# Fitting a minibinder to secondary thiamine-phosphate synthase

This site on the secondary thiamine-phosphate synthase enzyme posed a problem of mixed chemistry. Acidic side chains lay among arginines, a proline and a tryptophan, so a binder had to accommodate both signs of charge as well as nonpolar surface. All structures here were computed models, and the outcomes were predicted computationally from them, not measured.

Target sequence: MLFRKELTFPTDRREDLVDITAEINAVISESGMDSGVCNIYVPHATSGVVVNENDDPNIIEDVLGTLRKMAPRGSFLHDRIDGNGDAHVKSAIVGPSESIPFENRRLLLGTWQSVMLCEFDGPKYGRKVIVTLFTG

Starting binder, 65 residues: GLEAEERLFRELMARLPELRKEIEALDAAGPGAREEKDKVKAESKVVNNLARRTMFRIEAYREAQ

Structure prediction before any mutation:
């Protein structure tokens, strides 16, 4: 069986990690499925998704700060066309998708795991996130 | 003002390790403590979100200087 829903999230900073865990669990509840695999796909070349800690603001700053060191603004050939070459590279590093099992109608996340939408080229009025649930 | 926001930020950041210790203890207590762990996690998320919003306000104050 397959259930799919598109979510939309505003972002209000150039770079951020936005916790979307609750919204994904709401999609699982809406589906009526008890267990399976949840695929999360971000169809944007300057965005992404990660599974990591969101229980300390320092983790988010460490992730974003490290990505800035790896892919500094203004350093890329793409900046000749669009001033966001760093956002494309950061997106390529983190990736656009995650697959997470779910059980008892919620994601099987560890105590310190959250699903976070990455923004590297904000603000945006609506970043799309496609949630696809598979059950056997 | 900026000084009040900075004091609030320090207080929120100091609370997070305390909540972390509570969560770790409840985690170690096993499945019977899950409901209590979820409550403390929810409080920790509220404190974390407020700390982030406070940090952004501090940045805005400093940028306006």
């Amino acid at each position: 069986m397959l259930f799919r829903k598109e979510l939309t999230f505003p972002t209000d900073r150039r770079e951020d990690l936005v916790d979307i865990t609750a919204e994904i669990n709401a999609v699982i509840s809406e589906s009526g499925m008890d267990s399976g695999v949840c695929n999360i796909y971000v169809p944007h070349a300057t965005s992404g998704v990660v599974v990591n800690e969101n229980d300390d603001p320092n983790i988010i700053e460490d992730v974003l700060g490290t990505l800035r060191k790896m892919a500094p603004r203004g350093s890329f050939l793409h900046d000749r066309i669009d001033g966001n070459g760093d956002a494309h590279v950061k997106s390529a590093i983190v990736g656009p998708s995650e697959s997470i099992p779910f059980e008892n109608r919620r994601l099987l996340l560890g105590t310190w795991q959250s699903v976070m939408l990455c923004e590297f080229d904000g603000p945006k009025y609506g970043r799309k996130v496609i949630v696809t649930l598979f059950t056997g | 003002g900026l000084e009040a926001e900075e004091r609030l930020f320090r207080e929120l950041m100091a609370r997070l390790p305390e909540l972390r210790k509570e969560i770790e203890a409840l985690d170690a207590a096993g499945p019977g403590a899950r409901e209590e762990k979820d409550k403390v996690k929810a409080e920790s998320k509220v404190v974390n979100n407020l700390a982030r919003r406070t940090m952004f306000r501090i940045e805005a104050y400093r940028e306006a200087q």

Two binder helices faced the site. Each mutant was built on, and compared with, the best design so far, called the reference.

## F56E

F56, on the binder's second helix, packed against target R13. With glutamate there, the mutant ranked far worse and had no reliable docked arrangement. An acid beside arginine looked reasonable, but nonpolar contact probably mattered more here.

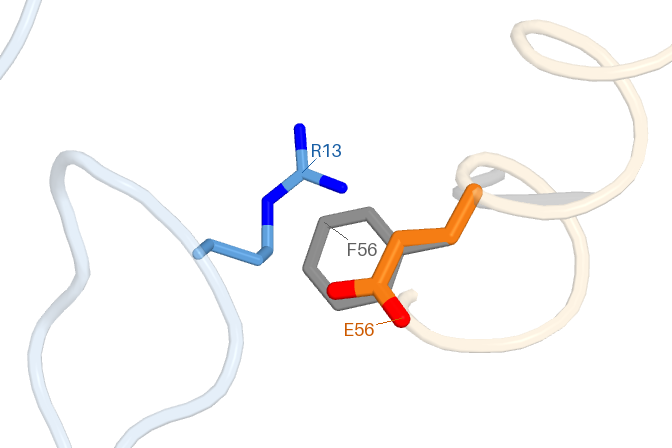
F56E overlaid on the reference pose near target R13, with the old side chain gray, the new one orange and target residues blue. Each close-up shows one of several predicted models, with close polar atoms joined by dashes; some don't hold up in repeat predictions, and the text doesn't count them.

## R34D

Binder R34, in the second helix, sat near the similarly charged target R106. Reversing its charge left the ranking essentially unchanged. D34 found no lasting partner, while binder K37 lost its hydrogen bond to target T111 and binder K41 its salt bridge to target D55. Those losses may have offset any relief from repulsion.

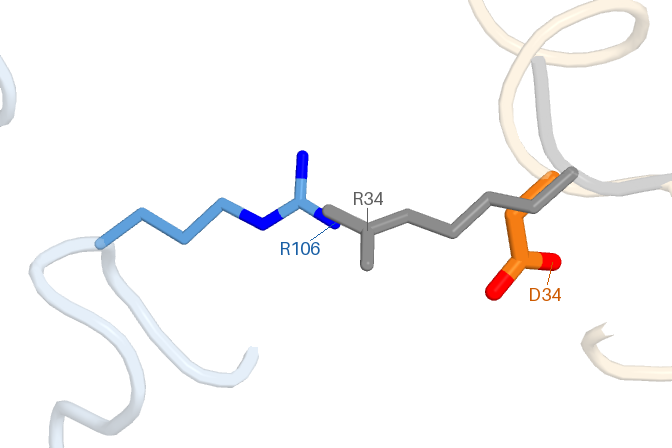
R34D beside target R106.

## K45E

K45, midway along the binder's second helix, formed salt bridges with target D19 and D55 and hydrogen bonds with S114 and the N54 backbone. The modelled interaction got weaker with glutamate. E45 faced those aspartates with a like charge, a probable penalty that a new hydrogen bond from binder S44 to target D55 did not repay.

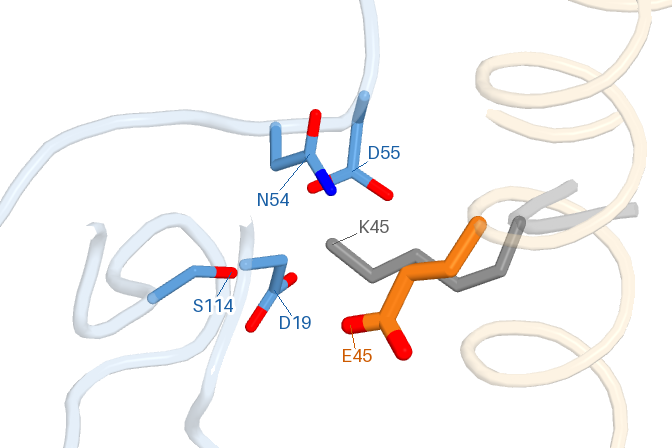
K45E among target D19, N54, D55 and S114.

## F56I and E59D

Binder F56 lay against target R13, and binder E59 formed a salt bridge with it. The double mutant ranked about level with the reference. I56 kept the packing, suggesting that a ring was unnecessary. The shorter D59 lost the salt bridge and sat near the target's acidic E61.

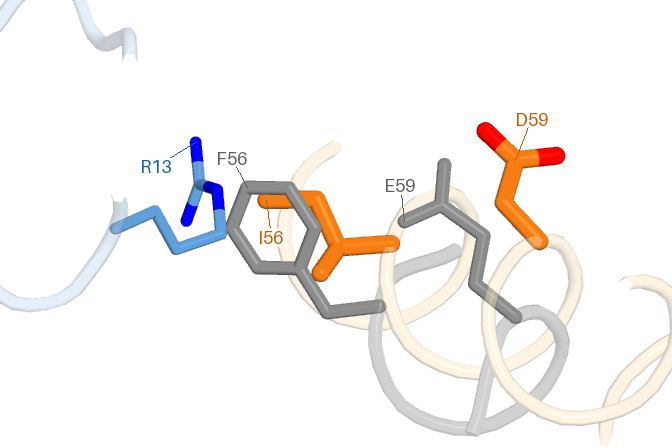
F56I and E59D near target R13.

## I23R and K41F

I23, on the binder's first helix, rested on target W112, while binder K41 bonded to target D55 and the T111 backbone. The calculation disfavored this pair. R23 took over those bonds and still touched W112, but F41 made no persistent contact and binder K37 let go of T111. Supplying the charge from the other helix apparently was not enough, though either mutation could have been responsible.

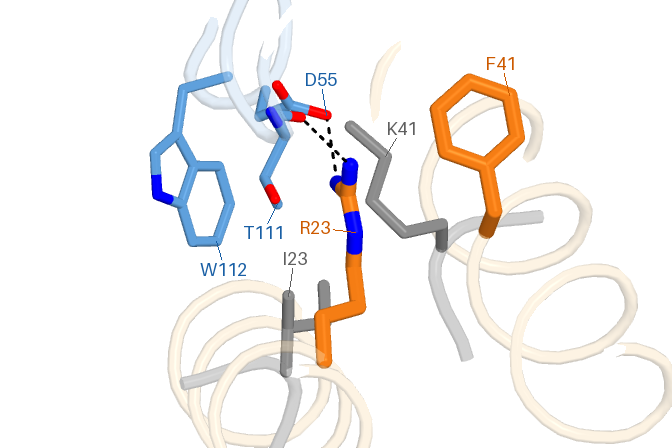
I23R and K41F with target D55, T111 and W112.

## L19F and A60D

Neither L19, on the binder's first helix, nor A60, late in its second, had a regular target contact. This mutant ranked higher and became the reference, carrying both mutations forward. F19 remained out of contact, whereas D60 formed a salt bridge with target R13. That pairing was the likelier explanation, although neither mutation was tested alone.

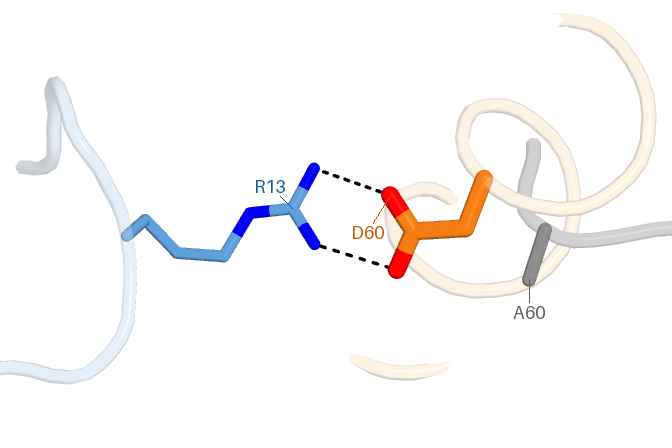
A60D beside target R13.

## M13V and R20D

On the binder's first helix, M13 packed against target P57, and R20 paired with target E53 while lying on W112. The mutant ranked far lower, and its placement on the target was uncertain. Aspartate plausibly repelled the acidic loop that arginine had complemented, but valine's shorter reach could also have contributed.

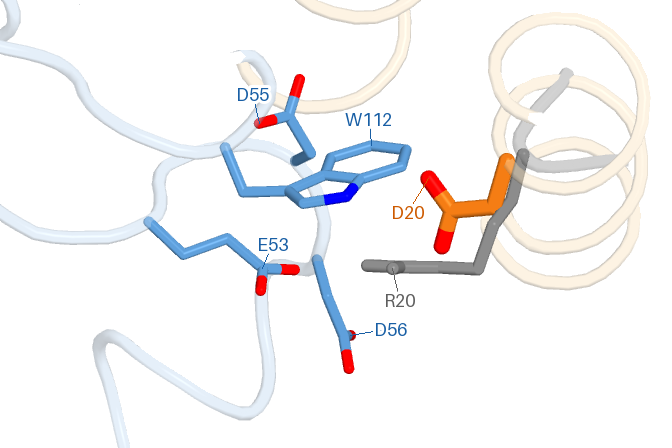
R20D overlaid on the reference pose, with target E53, D55, D56 and W112.

## D27E

D27, in the binder's first helix, touched and hydrogen-bonded to target T111. Lengthening it made no appreciable difference to the ranking. E27 preserved those contacts, so the threonine seemed to accept either acid.

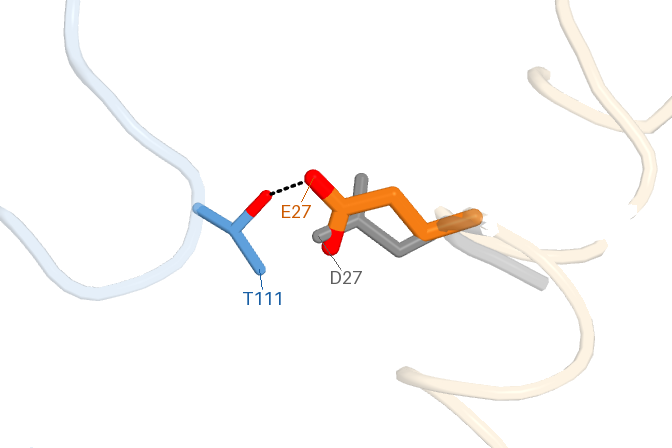
D27E beside target T111.

## M13K and D60Q

Binder M13 lay on target P57, and binder D60 paired with target R13. Replacing both weakened the modelled interaction. K13 only grazed target N58, and neutral Q60 had no stable partner. The loss of proline packing, of the salt bridge, or of both could explain the decline.

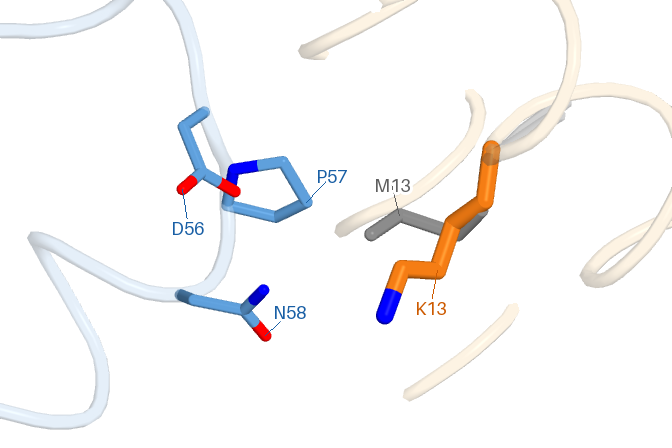
M13K near target D56, P57 and N58.

## D38E and E59K

Binder D38, in the second helix, had no consistent contact, while binder E59 was paired with target R13 but close to target E61. The calculation showed no clear preference for this mutant. E38 stayed unengaged, K59 formed a salt bridge with E61, and binder K41 lost its bridge to target D55. Trading charged partners may have brought little net benefit.

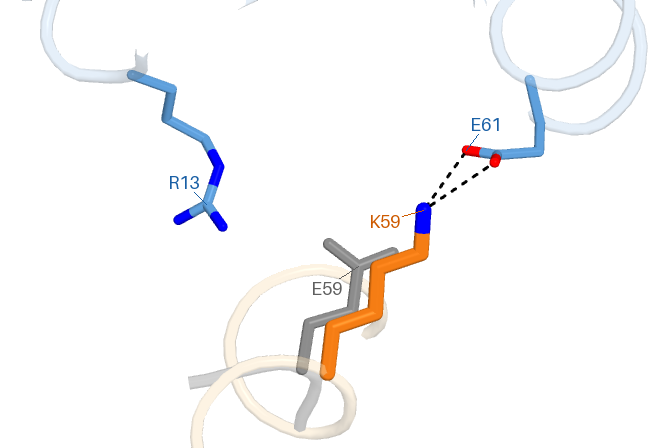
E59K with target R13 and E61.

## K45Y and E59F

Binder K45 bonded to target D19, D55, N54 and S114, and binder E59 paired with target R13. With aromatic residues at both positions, the mutant ranked worse. Y45 merely brushed D19 and N54, while F59 packed against target E61. Given the earlier K45E result, losing the lysine was the likelier cause.

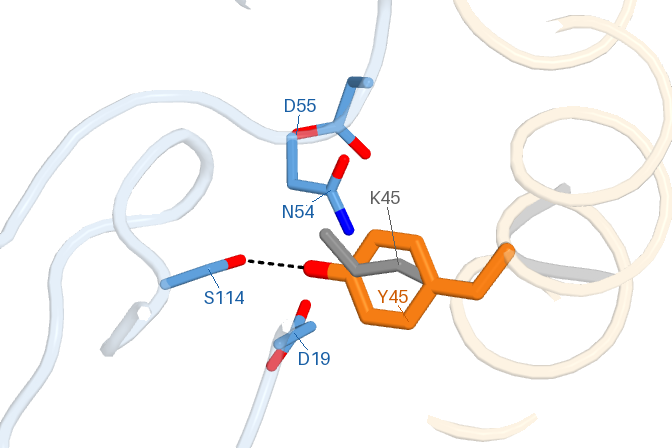
K45Y among target D19, N54, D55 and S114.

## D38E and F56Y

Binder D38 lacked a regular partner, and binder F56 now touched target R13 and D16. The ranking stayed about where it was. Y56 retained the packing and added a hydrogen bond to D16, E38 remained unengaged, and the bridge from binder K41 to target D55 again disappeared. An added hydrogen bond thus did not guarantee a predicted gain.

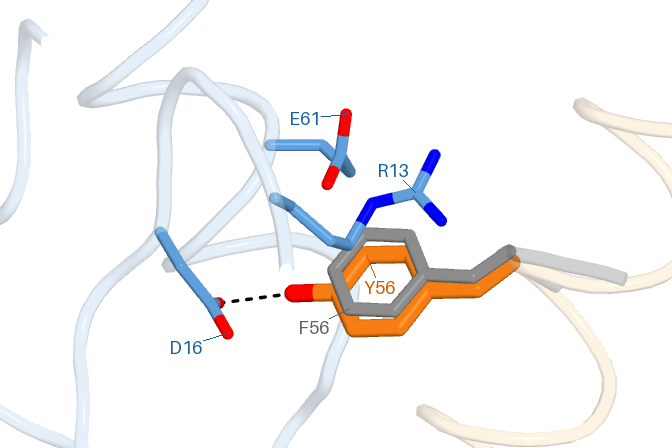
F56Y with target R13, D16 and E61.

## M55Q and F56L

Binder M55 lay against target E61, and its neighbor F56 against target R13 and D16. The calculation favored this mutant, which became the reference with both mutations. Q55 packed on target P57 and hydrogen-bonded to N58, while L56 stayed on R13. Contact with P57 also shifted from binder L16 and N48 to A51. Glutamine's mix of packing and polar bonding may have suited this spot, but its effect was not separated from leucine's.

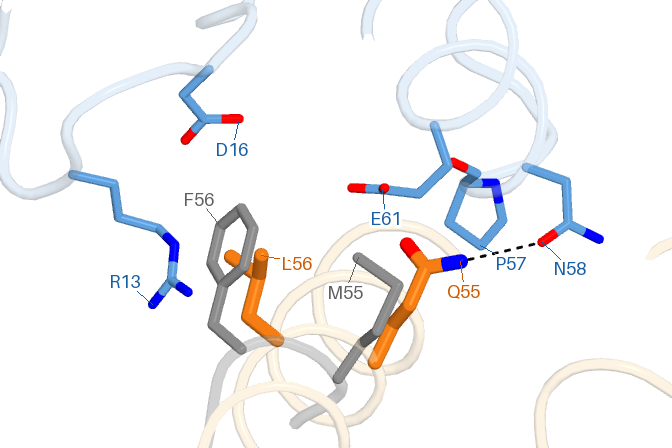
M55Q and F56L with target R13, D16, P57, N58 and E61.

## K39R

K39, on the binder's second helix, had no lasting contact with the target. The arginine mutant ranked much the same. R39 found no partner either, as expected for a conservative change outside the interface.

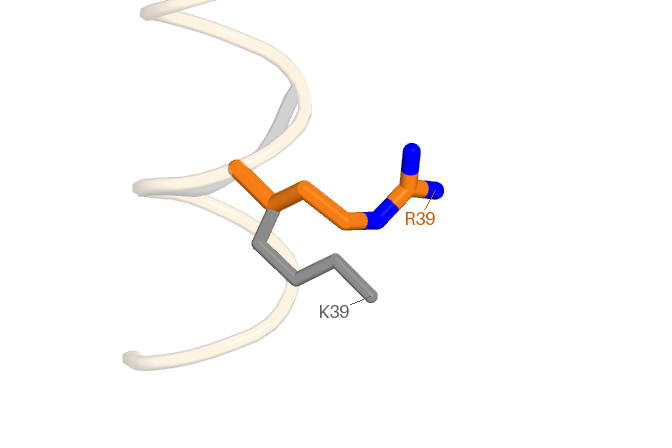
K39R, with no target residue near enough to draw.

## F9T and I23W

In the binder's first helix, F9 lightly touched target P57 and N58, and I23 packed on target W112. This combination ranked lower. T9 made no persistent contact. W23 spread across T111 and W112, but binder D27 and K37 lost their hydrogen bonds to T111. The bulky ring may have displaced them, although F9T could have shared the cost.

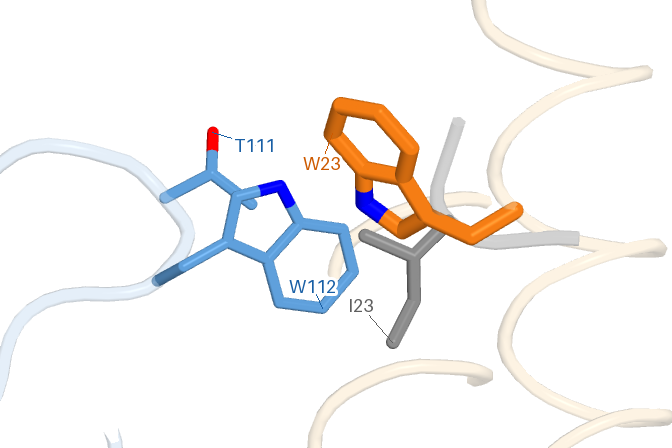
W23 replacing I23 beside target T111 and W112.

## E59I

In this reference, binder E59 no longer paired with target R13 but still sat near target E61. Isoleucine made the modelled interaction stronger, and the mutation was kept. I59 packed against E61, probably replacing repulsion with useful contact. Unlike the earlier mutations at this position, it had no salt bridge to give up.

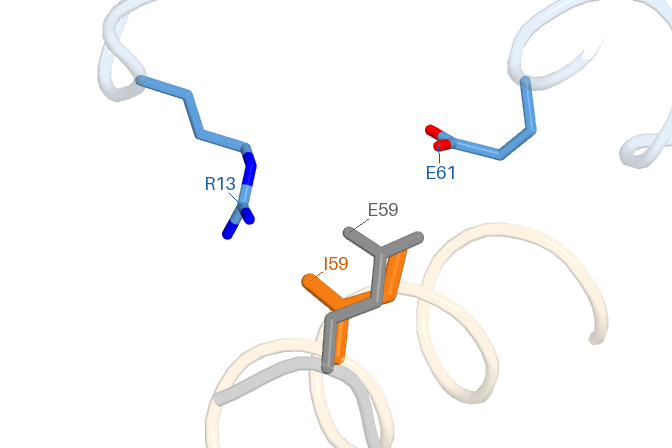
E59I with target R13 and E61.

## The resulting design

The best design combined L19F, M55Q, F56L, E59I and A60D. It ranked far higher than the start, and its interface was predicted with confidence.

Final sequence: GLEAEERLFRELMARLPEFRKEIEALDAAGPGAREEKDKVKAESKVVNNLARRTQLRIIDYREAQ

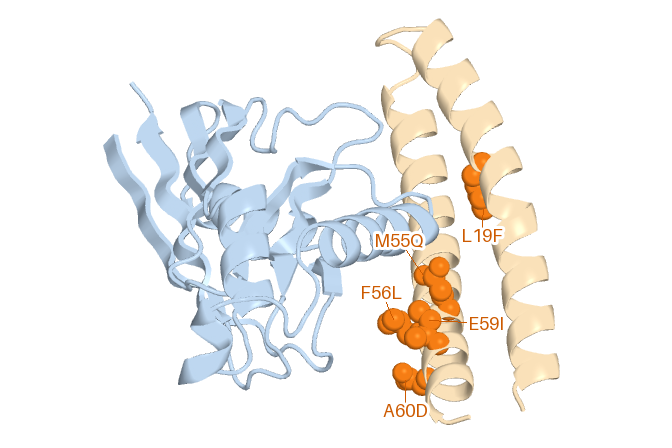
The whole final complex, with the target pale blue, the binder pale orange and the changed side chains as orange spheres.

## What the target asked of a binder

The predictions favored positive binder side chains facing the target's acids: K45 at D19 and D55, and probably R20 at E53. Binder K41 and R52 also supplied salt bridges, and N48 supplied hydrogen bonds, though none was tested alone. Binder M13 on target P57 and I23 on target W112 provided nonpolar packing, while either acid at binder position 27 served target T111.

Near the end of the second helix, the favored binder had glutamine at 55 reaching target N58, a nonpolar residue at 56 against target R13, isoleucine at 59 against target E61, and aspartate at 60 pairing with R13. The support for Q55, L56 and D60 came from paired mutations.

The clearest things to avoid were acids at binder positions 45 and 56, and at 59 when no salt bridge compensated. Paired mutations also cautioned against an acid at 20, replacing M13, and arginine or tryptophan at 23.